Biochemist: The target is a bacterial conjugal transfer protein, or possibly one domain of it: MPVHLPPDLNQTRAVCIEAASARYQVPAALIRAVIRQENGCGKRGATNKNGTTDLGCMQINSSHLPWLRGYGITATLVQNDDCLNIQLGAYLLRRSLDAGPDFWRGVGGYNSGTYSAKKEAVNKHYRMQVWDHLVNIWQGR

The starting binder is a nanobody, numbered sequentially along its chain rather than by an antibody scheme: EVQLVESGGGLVQTGDSLRLSCAASGSKVRLYLMAWFRQAPGKQRELVARVSDSGDIKYADFAKVRFTISRDTAKQTVYLQMSSLRPEDTAVYYCAVATRSSDYWGQGTQVTVSS

Predicted starting complex, target first:
Amino acid sequence: MPVHLPPDLNQTRAVCIEAASARYQVPAALIRAVIRQENGCGKRGATNKNGTTDLGCMQINSSHLPWLRGYGITATLVQNDDCLNIQLGAYLLRRSLDAGPDFWRGVGGYNSGTYSAKKEAVNKHYRMQVWDHLVNIWQGR
Amino acid sequence: EVQLVESGGGLVQTGDSLRLSCAASGSKVRLYLMAWFRQAPGKQRELVARVSDSGDIKYADFAKVRFTISRDTAKQTVYLQMSSLRPEDTAVYYCAVATRSSDYWGQGTQVTVSS
């Protein structure tokens, strides 16, 4: 175990990550890498240029709140309940992986949305950063 | 379930070349990230090179000039061509791959470079 634990290795979050991985069939290491890339655990959301905010560990965009409210899920829960946040993030990541033209462009789509050639540079920036986190996780870091 | 078999390691002399192979077998799942790591005695495992299904390749600084990673998608095999080997390249070389749901590690192949 590393001396300084990354946010995905917090005991409560680690259990939630494994559960989300099993439920949505997303590799647990990839969920961990996205949590590290988003760096949102325990932090207040910031406002994006379009007026939305990104909430919690996996930086769930507030544009999802209308449909989440149908399930009784509030912005406060998404921001503060790590396990709920990670479940939602894993669900959205699964959808992005399925929508991408290949796996790693699907990873990039978690950040940049539906892939198109115009988005290649932004998509590549994000997926390469997630890739670096994944390698660190594989190394036990 | 994916099974990985590394091969191509051995004892060589300084300046020699080796080609490591990692063959993935098992279920018909696509491999989305393939990587080589190495671990020398008493040291931490370190990345050597990686390649993804999107065509991205990245090398560790020590490998940029002397090593080349490649893959054969049809055979589900990843290769590491090592040239100009030095004693400090002595290590167990591990293959790692990722599928959509899991990652897998090989058992390793020993590379020993004598002076």
């Amino acid at each position: 175990m590393p001396v300084h634990l990354p946010p995905d290795l917090n005991q409560t979050r680690a259990v939630c990550i494994e559960a989300a991985s099993a439920r949505y069939q997303v590799p647990a290491a990839l969920i961990r890498a996205v949590i590290r890339q988003e760096n949102g655990c325990g932090k207040r959301g910031a406002t994006n240029k379009n007026g939305t905010t990104d909430l919690g560990c996996m930086q769930i965009n507030s544009s999802h709140l209308p449909w989440l409210r149908g399930y009784g899920i509030t912005a406060t829960l998404v921001q503060n309940d790590d396990c709920l946040n990670i479940q939602l993030g894993a669900y959205l990541l699964r959808r992005s992986l399925d929508a991408g033209p290949d796996f790693w462009r699907g990873v990039g789509g978690y950040n940049s949305g539906t892939y198109s050639a115009k988005k290649e540079a932004v998509n590549k920036h994000y997926r390469m950063q997630v890739w670096d986190h994944l390698v660190n996780i594989w190394q036990g870091r | 379930e994916v099974q990985l078999v590394e091969s191509g390691g051995g004892l060589v002399q300084t300046g020699d070349s080796l080609r490591l192979s990692c063959a993935a077998s098992g279920s018909k799942v696509r491999l989305y990230l393939m990587a080589w790591f190495r671990q020398a005695p008493g040291k931490q495992r370190e990345l050597v090179a990686r390649v993804s299904d999107s065509g991205d390749i990245k090398y560790a600084d020590f490998a940029k000039v002397r090593f080349t990673i490649s893959r054969d998608t049809a055979k589900q095999t990843v290769y590491l061509q090592m040239s100009s080997l030095r004693p400090e390249d002595t290590a167990v070389y591990y293959c790692a791959v990722a599928t959509r749901s899991s990652d897998y590690w090989g058992q390793g192949t020993q590379v020993t470079v004598s002076s």

Where does it sit?

Structural biologist: On a largely helical surface, where the target's F103, W104, W131, L134, V135 and W138 form a hydrophobic patch bordered by charged residues such as D102, K124 and D132. All three CDRs and part of the framework make contact. Every structure and binding change here is computed, and none has been checked by experiment.

Biochemist: The first step is Y32L, in CDR1. Which is predicted to bind more tightly, the variant or the starting design?

Structural biologist: The starting design, which remains our working design. Its Y32 rests on target F103 and makes a backbone hydrogen bond to target W104. The leucine variant has no reliable pose, so its contacts are unknown.

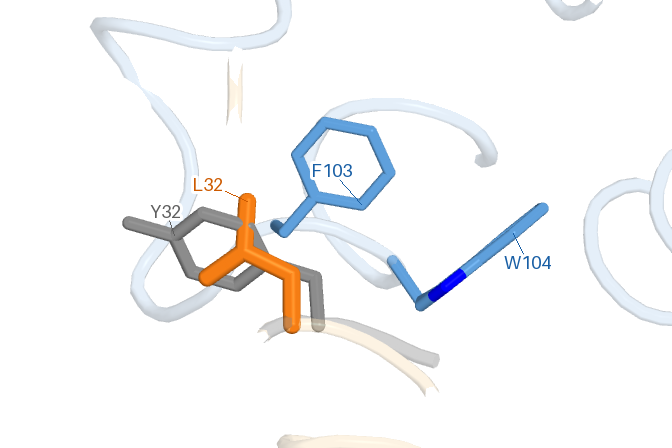
Y32L beside target F103 and W104, with the old side chain gray, the new one orange and target residues blue. The close-ups each come from a single predicted structure, whose polar contacts are dashed; the description keeps to bonds found in a majority of the models.

Biochemist: Might D53N, in CDR2, be expected to bind more poorly?

Structural biologist: Yes, poorer binding is expected. Binder D53 hydrogen-bonds to the backbone of target F103 but lies near the like-charged target D102. Removing that repulsion sounds helpful, yet the variant cannot be placed confidently, and the result is unexplained.

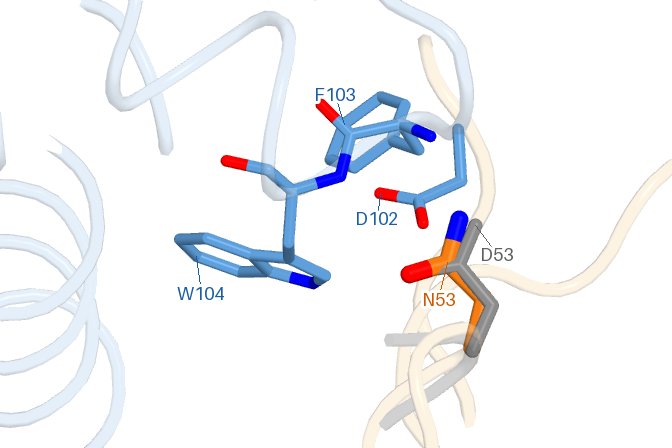
D53N overlaid on the earlier pose, near target D102, F103 and W104.

Biochemist: How do D53Y and, in CDR3, S101R together affect the predicted favourability of binding?

Structural biologist: It goes down. Binder D53 loses its carboxylate, and S101, which grazes target Q25, V26 and P27, becomes much larger. The pose is uncertain, and neither substitution can be singled out.

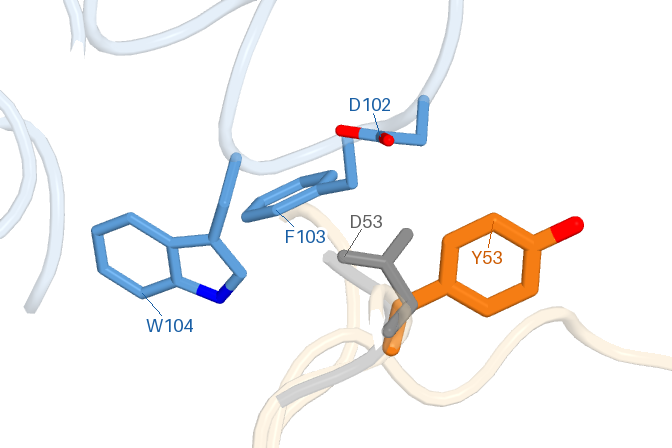
D53Y overlaid on the earlier pose, near target D102, F103 and W104.

Biochemist: Would Y32W tighten or loosen the modelled grip?

Structural biologist: Loosen it, and no dependable pose emerges. Tryptophan is aromatic too, so a ring alone apparently cannot reproduce tyrosine's fit against target F103.

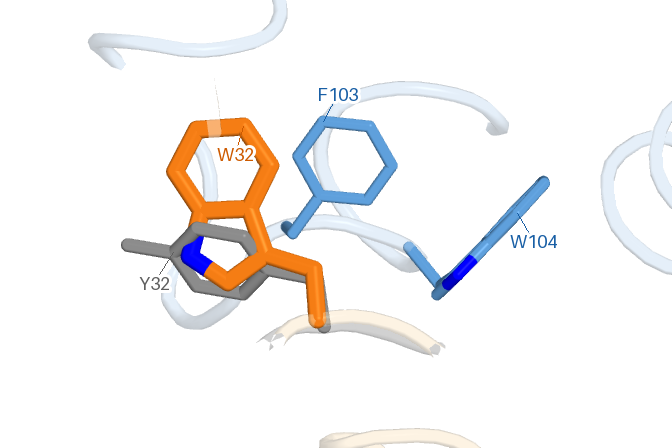
Y32W beside target F103 and W104.

Biochemist: Weaker or stronger by prediction: the binder with D56V, in CDR2?

Structural biologist: Weaker. Binder D56 forms salt bridges with target K124 and R127 and touches M128 and W131. The variant's placement is unclear, but valine cannot pair with those charges, which probably explains the loss.

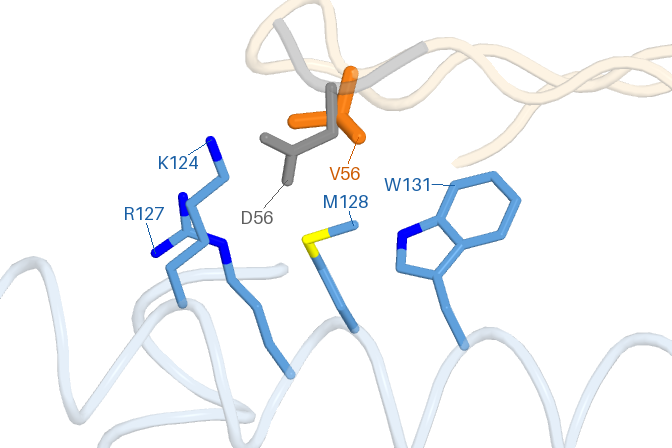
D56V among target K124, R127, M128 and W131.

Biochemist: Compare T99I plus R100L, in CDR3, with the working design. Which should bind more tightly?

Structural biologist: Neither; they look about equivalent, so we keep what we have. Binder R100 had a salt bridge to target D98 but sat near target R94. L100 instead packs against target P27 and F103, while I99 gives up threonine's glancing contact with them. A few contacts vanish elsewhere, so gains and losses may cancel.

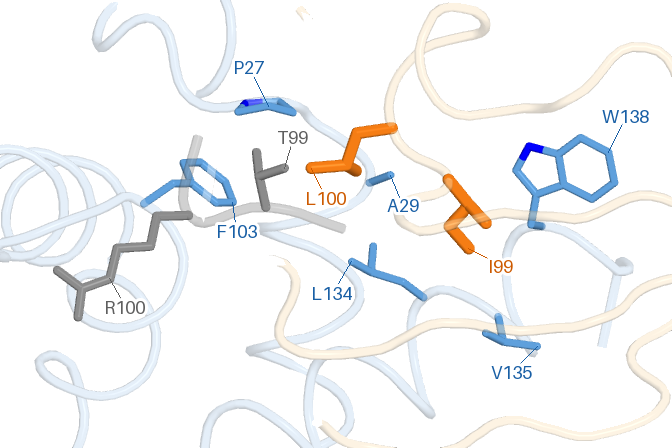
T99I and R100L, with the old binder overlaid on the new pose, near target P27, F103 and W138.

Biochemist: Might S54E, in CDR2, be expected to weaken binding?

Structural biologist: Yes, it should. Binder S54 lies against target R105, so an acid looks attractive, but the model finds no convincing pose.

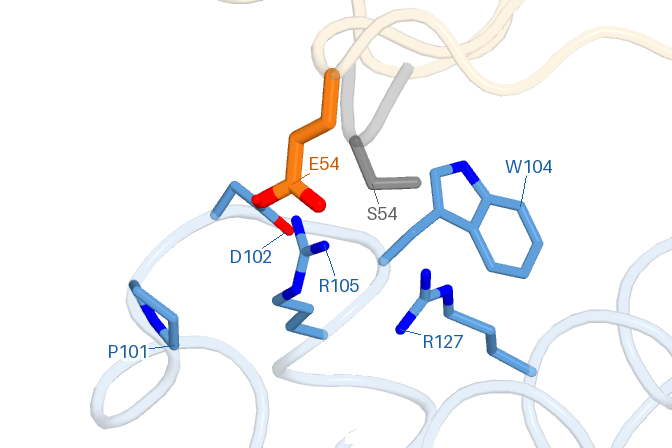
S54E overlaid on the earlier pose, near target D102, R105 and R127.

Biochemist: What does S52R, in the same loop, do to the computed favourability of binding?

Structural biologist: It lowers it. Binder S52 tucks against target W104 and W131. Arginine may be too long for that space, though the variant's pose is too uncertain to show it.

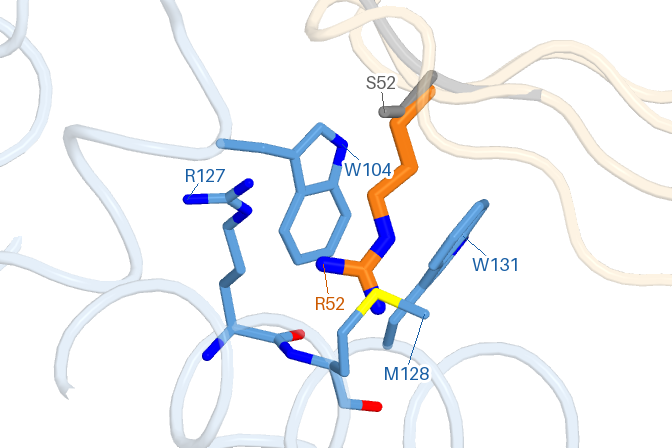
S52R overlaid on the earlier pose, near target W104, R127 and W131.

Biochemist: Would S54D be expected to tighten or loosen the hold?

Structural biologist: Loosen it, again without a trustworthy pose. Both acids fare worse than serine despite target R105, perhaps because they add negative charge near binder D53 and target D102.

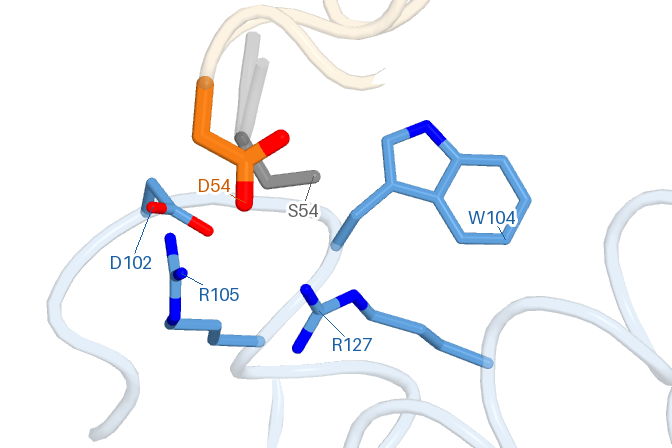
S54D overlaid on the earlier pose, near target D102, R105 and R127.

Biochemist: Is the binder with M34A, in CDR1, predicted to be weaker or stronger?

Structural biologist: Much stronger, and it becomes the working design. Binder M34 has no consistent target contact, and alanine only brushes target W131. Around it, binder A35 now meets target W138, L33 trades target W131 and L134 for F103, and R100 gains a backbone hydrogen bond to target R94, while Y32 loses its bond to target W104. I infer an indirect effect on how the loop sits.

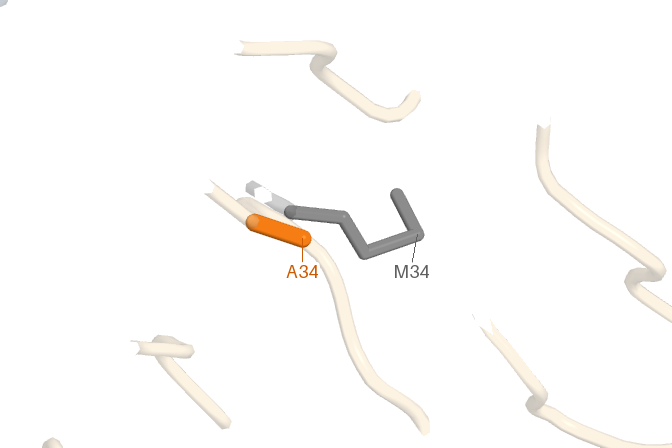
M34A, with no target residue close enough to be drawn.

Biochemist: Which should bind more tightly, the working design or a variant with S52E and, in CDR3, S102K?

Structural biologist: The working design, by far. Two binder serines, S52 against the target's tryptophans and S102 grazing target P27, become long and charged. No reliable pose results, and either could be responsible.

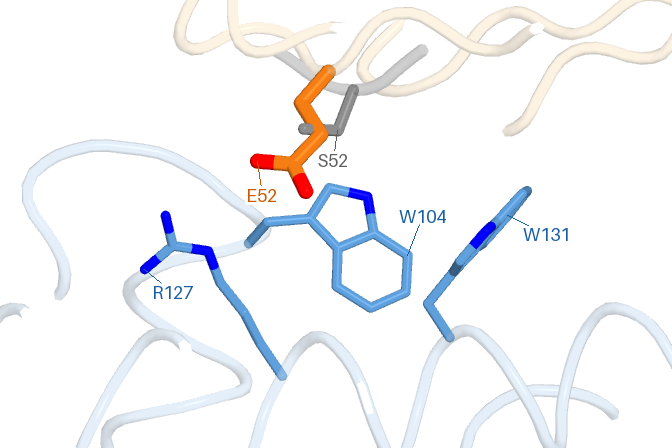
S52E near target W104, R127 and W131.

Biochemist: Might L33F, in CDR1, be expected to bind more poorly?

Structural biologist: Yes, far poorer binding is expected. Phenylalanine keeps leucine's contacts with target F103 and W104 and adds W131, L134 and W138, although binder R100 loses its bond to target R94. The contacts don't explain so large a drop; touching more need not mean fitting better.

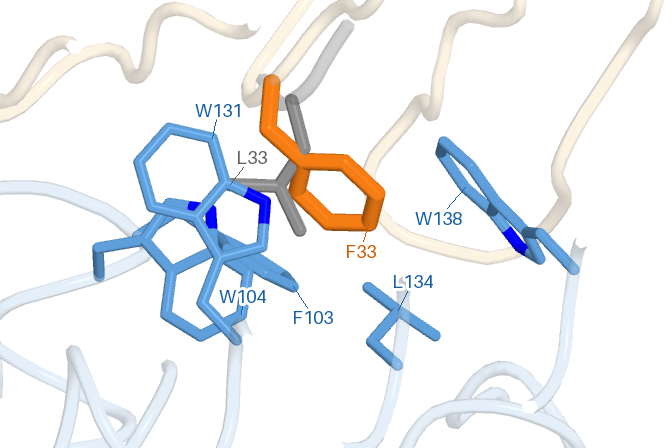
L33F among target F103, W104, W131, L134 and W138.

Biochemist: How is the predicted favourability of binding affected by S101R alone?

Structural biologist: It falls sharply. Arginine adds a hydrogen bond to target Q25, which serine only packs against. But binder A35 leaves target W138, L33 shifts and R100 loses its bond to target R94, so the larger residue may disturb the arrangement that came with M34A.

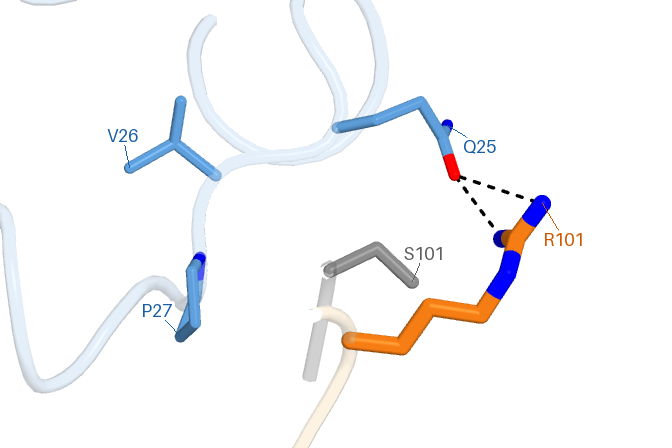
S101R beside target Q25, V26 and P27.

Biochemist: Would A98L, in CDR3, tighten or loosen the modelled grip?

Structural biologist: Tighten it, so it joins M34A in the working design. Alanine scarcely reaches target W138, whereas leucine contacts target P27, F103, W104, L134 and W138, probably filling a hydrophobic gap. Binder Y32 also regains its backbone bond to target W104.

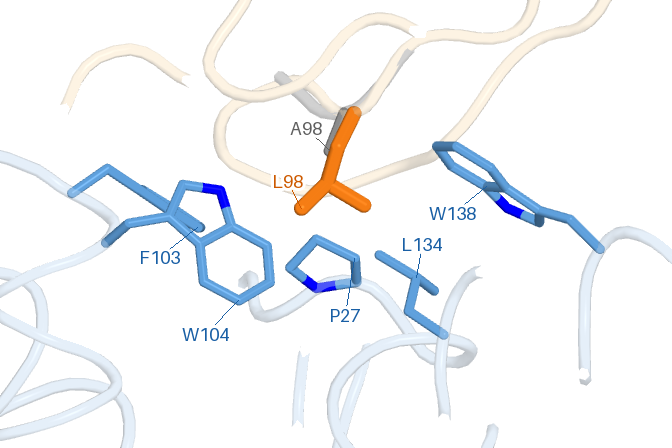
A98L among target P27, F103, W104, L134 and W138.

Biochemist: Weaker or stronger in the model: the binder with S52K?

Structural biologist: Much weaker. Serine packs against target W104, but lysine finds no lasting partner, and the salt bridge from binder R50 to target D132 disappears. Every long, charged replacement tried here fares worse, suggesting a cramped position.

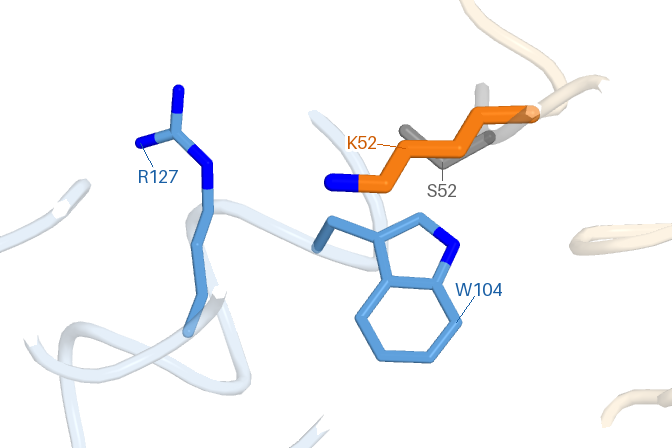
S52K near target W104 and R127.

Biochemist: Between S101F and the working design, which is predicted to bind more tightly?

Structural biologist: The working design. Phenylalanine reaches only target Q25, as serine does, while binder R100 loses contact with target R94. As with arginine, bulk here seems to unsettle the neighbours.

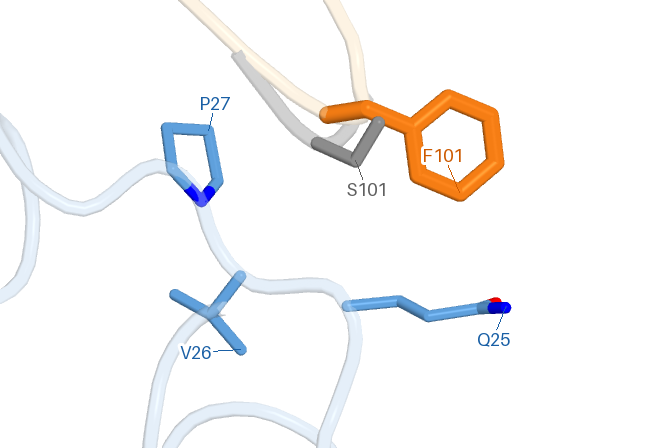
S101F beside target Q25, V26 and P27.

Biochemist: Might Y32L and L33F together be expected to bind more poorly?

Structural biologist: No; they should bind better, and both are kept. Binder L32 retains tyrosine's contacts and also packs against target W104. F33 adds target L134 and V135 to leucine's W104, W131 and W138, while binder D53 loses both its bond to target F103 and its closeness to target D102. Each substitution was unfavourable alone, so perhaps the smaller residue makes room for the larger. Those steps lacked A98L, however, so the background may matter too.

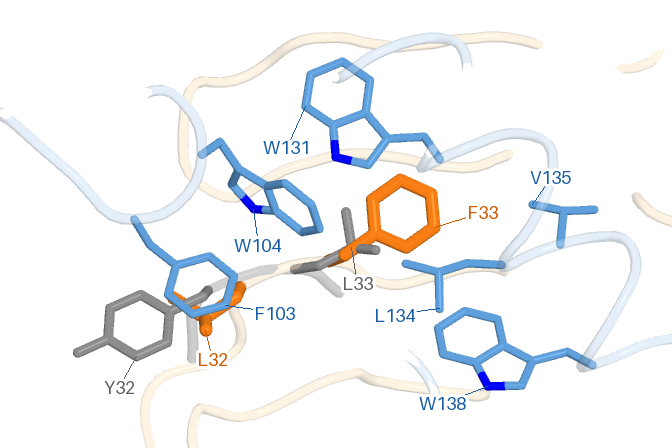
Y32L and L33F among target F103, W104, W131, L134, V135 and W138.

Biochemist: Which design comes out best overall?

Structural biologist: The one carrying Y32L, L33F, M34A and A98L, which has a confidently modelled interface and is predicted to bind far better than the start: EVQLVESGGGLVQTGDSLRLSCAASGSKVRLLFAAWFRQAPGKQRELVARVSDSGDIKYADFAKVRFTISRDTAKQTVYLQMSSLRPEDTAVYYCAVLTRSSDYWGQGTQVTVSS

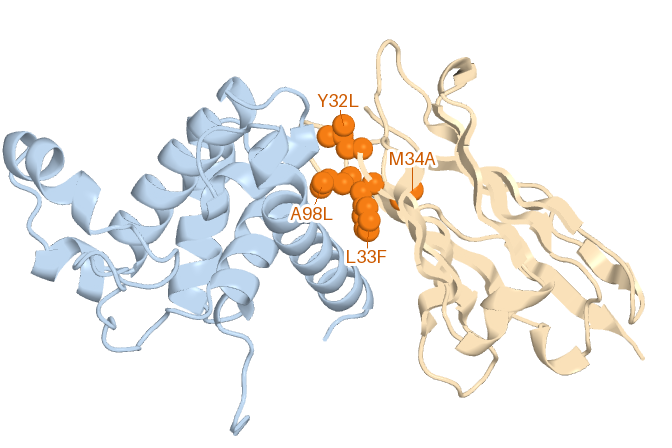
The final complex, target pale blue and binder pale orange, with side chains that differ from the start as orange spheres.

Biochemist: So what does this target want from a binder?

Structural biologist: The predictions favor well-fitted hydrophobic cover for target F103, W104, W131, V135 and W138: binder L32 and F33 as a pair, leucine at 98, and a small alanine at 34. Framework F37, L47 and W105 extend that cover. Around it, the models retain binder D56 against target K124, R50 and K58 against target D132, and D103 hydrogen-bonded to target W138, though of these only D56 is probed by substitution.

They also favor keeping binder D53 and the serines at 52, 54 and 101. Avoid long, charged side chains at 52, acids at 54 and bulk at 101, and judge positions 32 and 33 together.